The target is a methyltransferase from Actinomycetes. The site considered here spans helices near its N-terminus, together with neighbouring strands and loops, and presents a mix of aromatic, aliphatic and polar groups.

Target sequence: MVDISFLERTRAGYDRTAAGYADAFAGHLDDKPVDRAMLRAFADSVPAGWPVVDVGCGTGAATAILREYGAAVSGIDLSPNMIDQARRAWPSIDFTVGSMTALPLPDESVGGVCAWYSIIHVPDDALAGVFAEFRRVLIPGGVALAAFQVGDQPRHLTEAFGEHVDLVFERRRPDSVAESLGAAGLPVYAQLVRAPDDDGVESTPQGYLIARKPNRQQGVSP

The binder is a 63-residue minibinder with two helices joined by a loop.

Starting sequence: MTEKAEKIIKKAEKVFKEFIEEQREEAKEEGLEGNEEVDKLLDELEIEMMFMMRHMGARMGFL

All structures and binding outcomes described here are predicted by computation, and none has been measured. Each trial alters the reference, meaning the best design so far, and is compared with it. Changes always name binder residues.

## Trial 1: T2Y

What does T2Y do at the binder's N-terminus? It leaves the design level with the start by the score. Neither version has a reliably placed binder, so no contacts can be assigned to the threonine or the tyrosine. The start remains the reference.

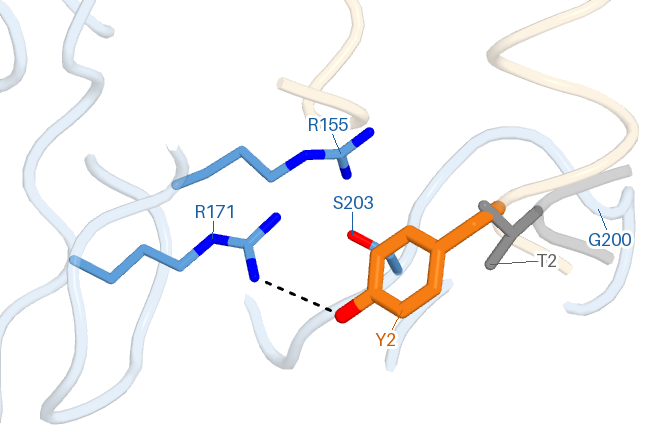
T2Y near target R155, R171, G200 and S203, with the old side chain in gray, the new one in orange and target residues in blue. In every panel, a dashed line is a polar contact in that particular model; the text follows the consensus of the predictions, so the two can differ.

## Trial 2: M49L

Does M49L, in the second helix, make a difference? By the score, hardly any. A branched hydrophobic side chain replaces a flexible one of similar bulk, and the binding arrangement stays uncertain. The change is dropped.

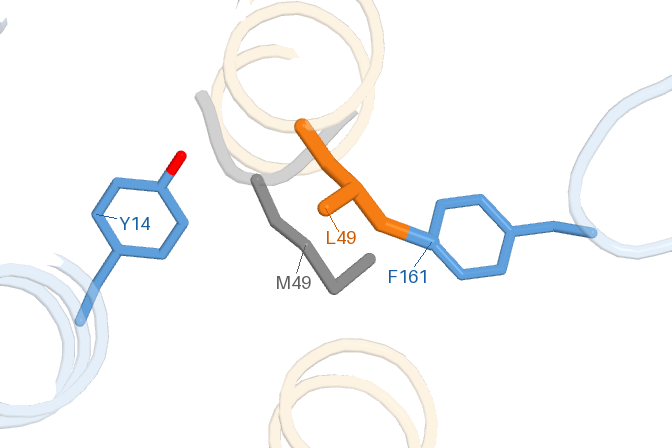
M49L beside target Y14 and F161.

## Trial 3: L32N

How does L32N fare in the loop between the helices? It roughly ties with the reference and is set aside. With either hydrophobic leucine or polar asparagine here, the modelled complex is too uncertain for its contacts to be read.

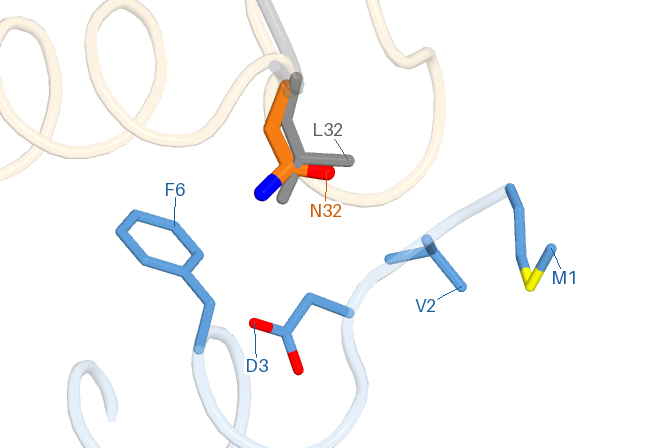
L32N near target M1, V2, D3 and F6, with the old binder laid onto the new pose.

## Trial 4: M49A

What happens when M49A cuts this side chain to a methyl group? The design is far superior by the score and becomes the reference.

The binder now takes a well-defined position. The backbone of its A49 hydrogen-bonds to target Y14, and the residue rests against target F161. A likely reading is that the helix must approach these rings closely, which alanine allows and the bulkier methionine and leucine hinder. Alanine also suits a helical backbone.

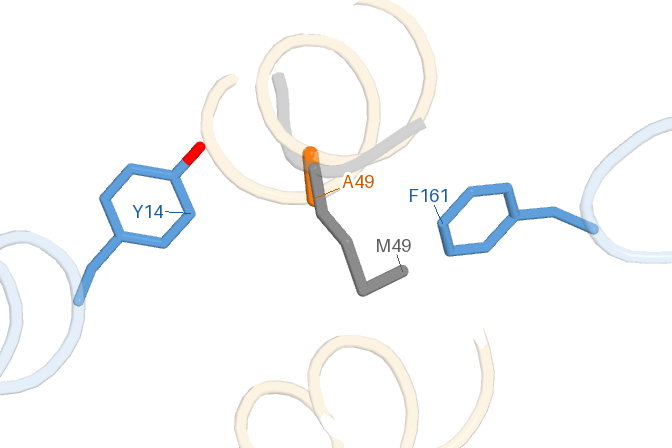
M49A with target Y14 and F161.

## Trial 5: F51V + F62H

How does the binder respond when F51V + F62H replaces two phenylalanines? The pair is inferior by the score, and both changes are discarded.

In the second helix, F51 lies against target S79, whereas the shorter valine only grazes target S79 and M82. In the tail, H62 keeps the contact with target V201 and adds a backbone hydrogen bond to target R155. Binder T2 and K4, however, lose their hydrogen bonds to the backbone of target G200 and D199. Either change could be responsible.

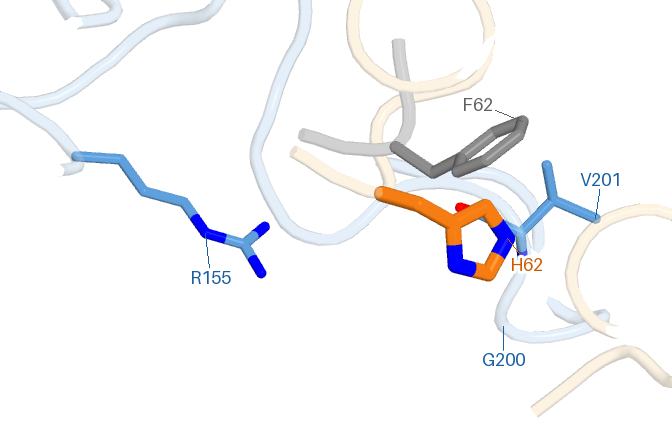
F62H among target R155, G200 and V201.

## Trial 6: M52L + M53I

What comes of M52L + M53I, two branched replacements in the second helix? This variant is superior by the score, and both changes enter the reference.

L52 retains target A18 and M82 but gives up target Y21 and A22. M53 has no consistent partner, while I53 meets target F161, as binder E46 now does too. Fuller packing around that ring may outweigh the losses, though the two changes are not tested separately.

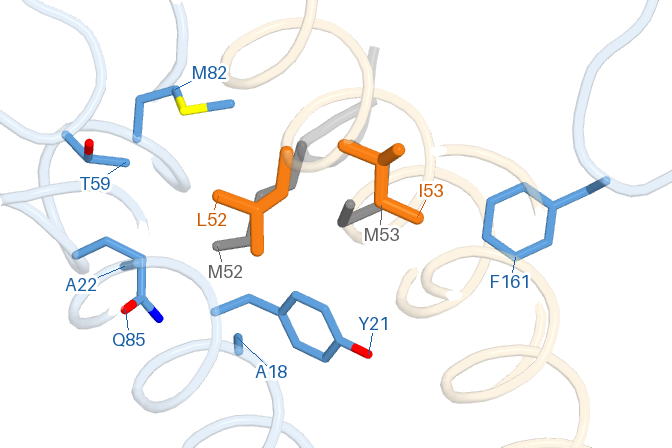
M52L + M53I with target A18, Y21, A22, M82 and F161.

## Trial 7: F51G + L63K

Where does F51G + L63K rank? It is far inferior by the score, so the reference stands.

Position 51 only brushes target M82, before and after. At the C-terminus, lysine trades leucine's contact with target F169 for several others, including a salt bridge to target E202, but sits near the like charge of target R194. Binder E46 and R54 lose target F161 and L157, respectively. Glycine may destabilize the helix, or lysine may displace the tail. New polar contacts do not guarantee better predicted binding.

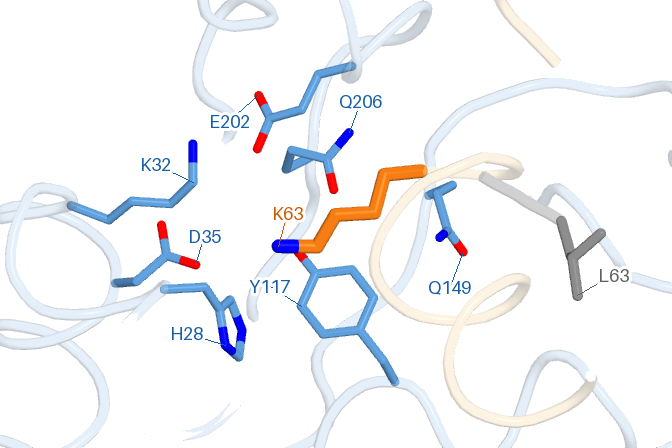
L63K near target Y117, Q149 and E202, with the old binder laid onto the new pose.

## Trial 8: L42Y + A49Y

What follows when L42Y + A49Y puts two tyrosines on the second helix? By the score, the result is far inferior, and neither is kept.

Y42 meets target T10 more fully than leucine does. Y49 keeps the backbone hydrogen bond to target Y14 but leans on that residue instead of target F161, and binder F16 loses target T17, A18 and Y21. Crowding at position 49 would fit the methionine and leucine results, although L42Y may contribute.

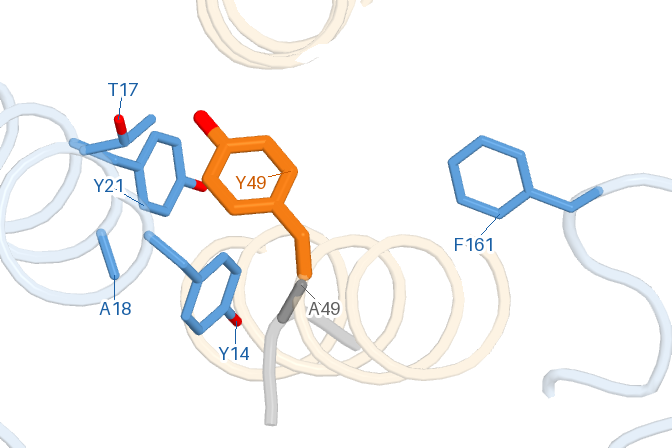
A49Y among target Y14, T17, A18, Y21 and F161.

## Trial 9: A58L

How does A58L, late in the second helix, compare with the reference? It is inferior by the score and is dropped.

Leucine keeps target F169 and reaches target H121, but alanine's backbone hydrogen bond to target Q149 disappears. Binder E48 also loses its hydrogen bond to target N81, and binder A49 parts from target F161. The branched side chain may shift the helix, gaining locally at a cost farther along.

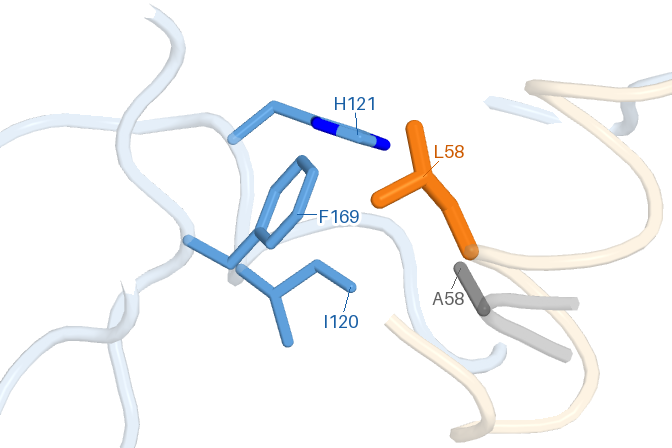
A58L beside target I120, H121 and F169.

## Trial 10: L41F

Does an aromatic ring early in the second helix, L41F, matter? The score is about the same, so leucine stays. Both side chains contact target L7 and T10. Phenylalanine also reaches target R11, and binder F19 picks up target T10. There seems to be room for a ring without much reward for it.

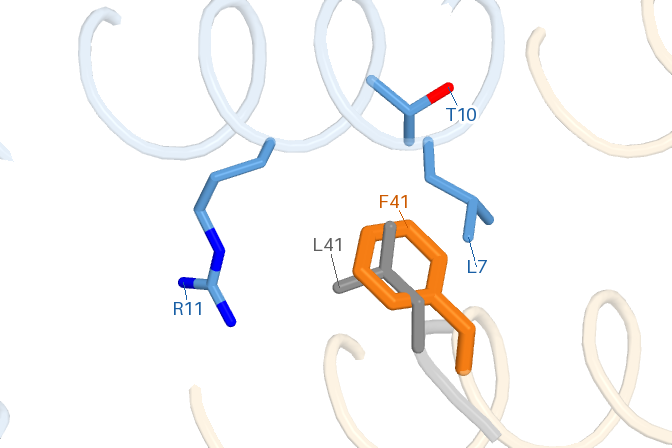
L41F with target L7, T10 and R11.

## Trial 11: E13D

What is the effect of E13D, which shortens an acidic side chain in the first helix? The variant is on a par with the reference and is not adopted. Both residues touch target F161. Elsewhere, gains and losses may cancel: binder R54 meets target A160, for example, while binder F16 leaves target F161.

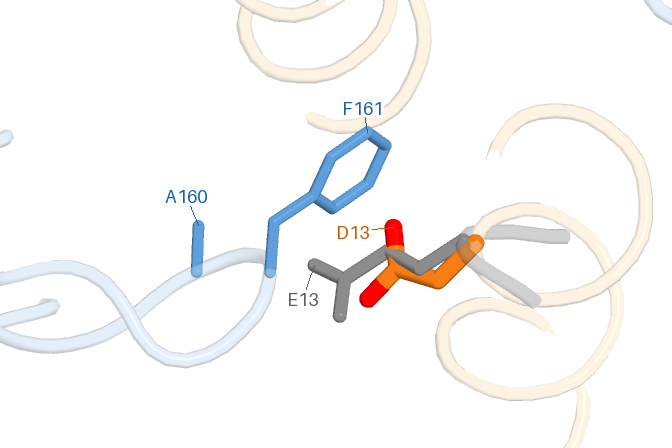
E13D next to target A160 and F161.

## Trial 12: M1Y + L41Y

How does M1Y + L41Y turn out? It proves inferior by the score, leaving the reference as it is.

Y1 settles against target R155, which methionine only skims. Y41 keeps target L7 and gains R11 but loses T10, a contact that both leucine and phenylalanine make. Binder T2 also loses target V201. The tyrosine hydroxyl may fit poorly at position 41, but the N-terminal change could equally be the cause.

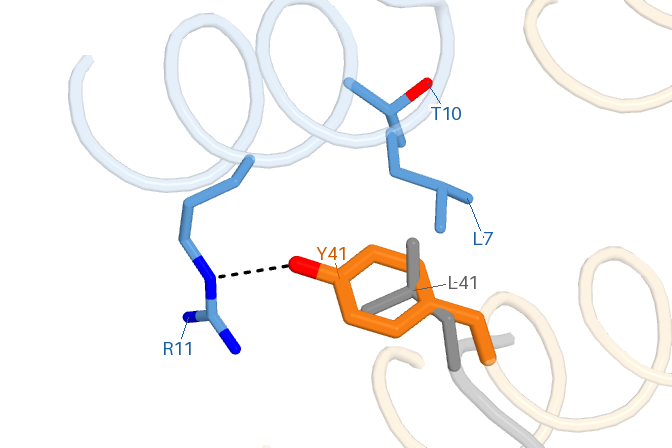
L41Y with target L7, T10 and R11.

## Trial 13: R54Y

What does R54Y do by exchanging a charge for a ring in the second helix? It makes the design far superior by the score and is carried into the reference.

Arginine contacts target L157, while tyrosine spans target L157 and A160. A rigid ring plausibly covers these nonpolar side chains better than a flexible, charged chain. Binder L52 and I53 also gain target Y21, and binder I8 gains target F25 as binder M56 loses it. Although binder H55 gives up target G58 and M82, the helix may be better seated overall.

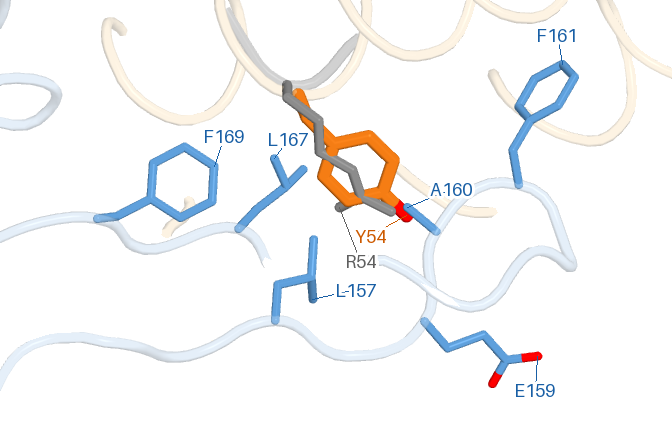
R54Y among target L157, E159, A160, F161, L167 and F169.

## Trial 14: L52F

Does enlarging position 52 with L52F alter the ranking? The two designs are about even by the score, and leucine is retained. Phenylalanine keeps target A18, Y21 and M82 and extends to target T59, N81 and Q85. Binder E48 loses its hydrogen bond to target N81, which may offset the wider packing.

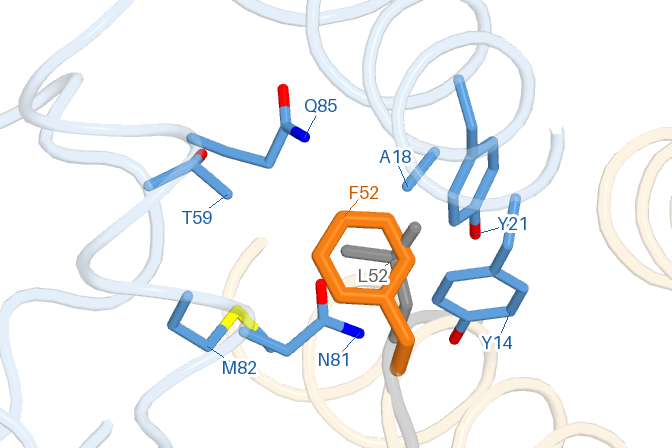
L52F among target A18, Y21, T59, N81, M82 and Q85.

## Trial 15: M60S

What happens with M60S at the end of the second helix? The variant is inferior by the score, so methionine stays.

Serine still neighbours target F25 and H28, but a small polar group probably covers those rings less well. Binder I8 loses target F25, and binder R59 gives up a hydrogen bond to the backbone of target C57 while gaining a salt bridge to target D77.

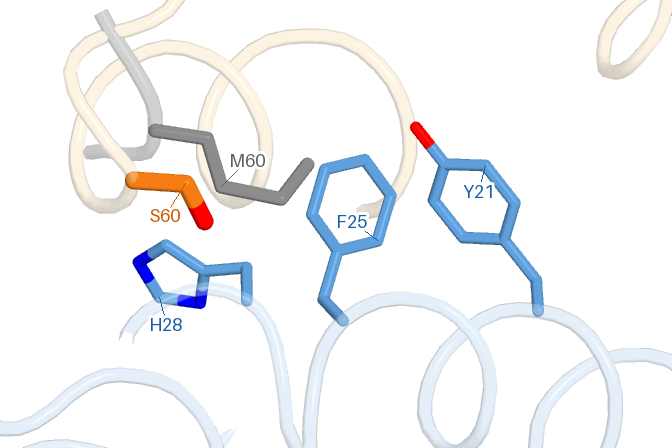
M60S beside target Y21, F25 and H28.

## Trial 16: V38L + I53A

How does V38L + I53A fare, with one side chain growing and another shrinking in the second helix? It comes out far inferior by the score and is discarded.

L38 adds target L7 to its contact with target F6, and A53 still touches target Y21 and F161. Yet binder E13, F16 and E46 each lose an interaction with target F161, even as binder Y54 gains one. Isoleucine's bulk may support the packing around this ring, but its effect cannot be separated from that of V38L.

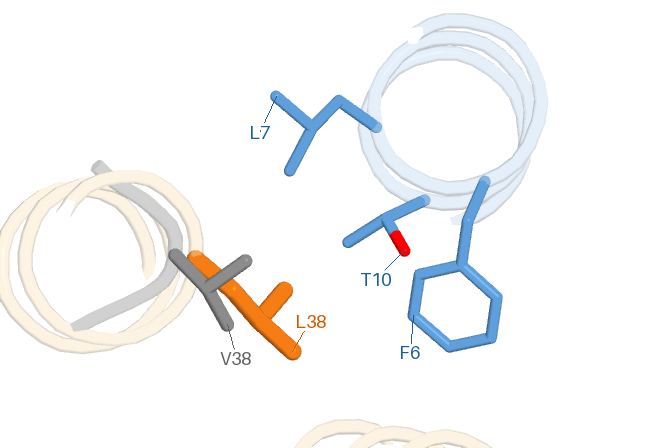
V38L near target F6, L7 and T10.

## Trial 17: A12G + A58M

What results from A12G + A58M, one change in each helix? The design matches the reference closely by the score, and neither change is kept.

Glycine has only a faint contact with target Y21, where alanine sits against it. M58 keeps target F169 and adds target I120 and H121. The effects may cancel, or flexible methionine may fit position 58 more easily than leucine, so size alone cannot be blamed for the A58L result.

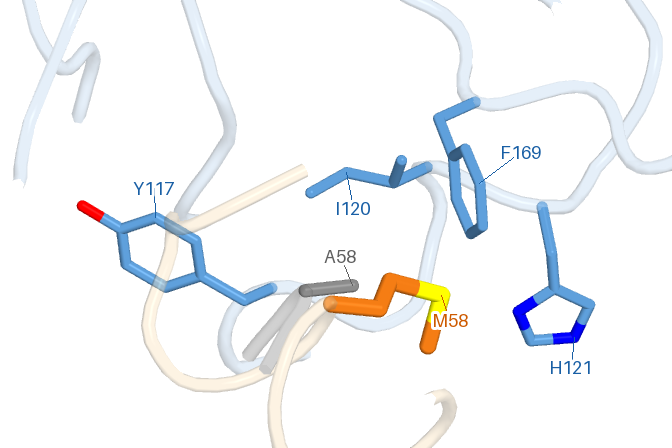
A58M with target Y117, I120, H121 and F169.

## The best design

The best design comes from trial 13 and carries M49A + M52L + M53I + R54Y. It is far superior to the start by the score, and its interface is predicted with confidence.

Final sequence: MTEKAEKIIKKAEKVFKEFIEEQREEAKEEGLEGNEEVDKLLDELEIEAMFLIYHMGARMGFL

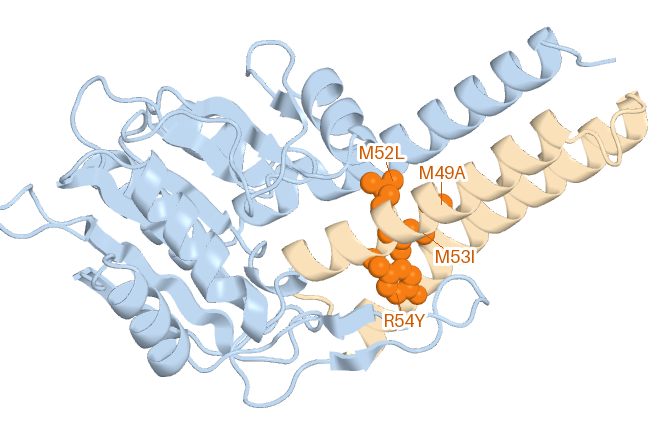
The whole final complex, with the target in pale blue, the binder in pale orange and the side chains of M49A + M52L + M53I + R54Y as orange spheres.

## What this target wants

The predictions favor a second helix lying close against target Y14, Y21 and F161. The clearest preferences, each shown by a single change, are a small alanine at binder position 49 and a tyrosine at 54 covering target L157 and A160. Between them, leucine at 52 and isoleucine at 53 are favored as a pair, and phenylalanine is tolerated at 52. Position 60 prefers methionine to serine against target F25 and H28, while 41 accepts leucine or phenylalanine against target L7 and T10.

In the final model, the first helix supports this core, with binder F16 contacting target Y14, Y21 and F161. Polar anchors surround it. Binder E48 pairs with target R11 and hydrogen-bonds to target N81, while binder T2, K4, E13, K17 and R59 hydrogen-bond to the target's backbone.

The predictions argue against bulk at binder position 49, leucine at 58 and serine at 60. Smaller residues at 51 or 53, tyrosine at 41, and polar replacements at 62 or 63 are also suspect, though each is seen only alongside another change. Extra local contacts often bring no predicted benefit, so a change is best judged by what happens across the whole interface.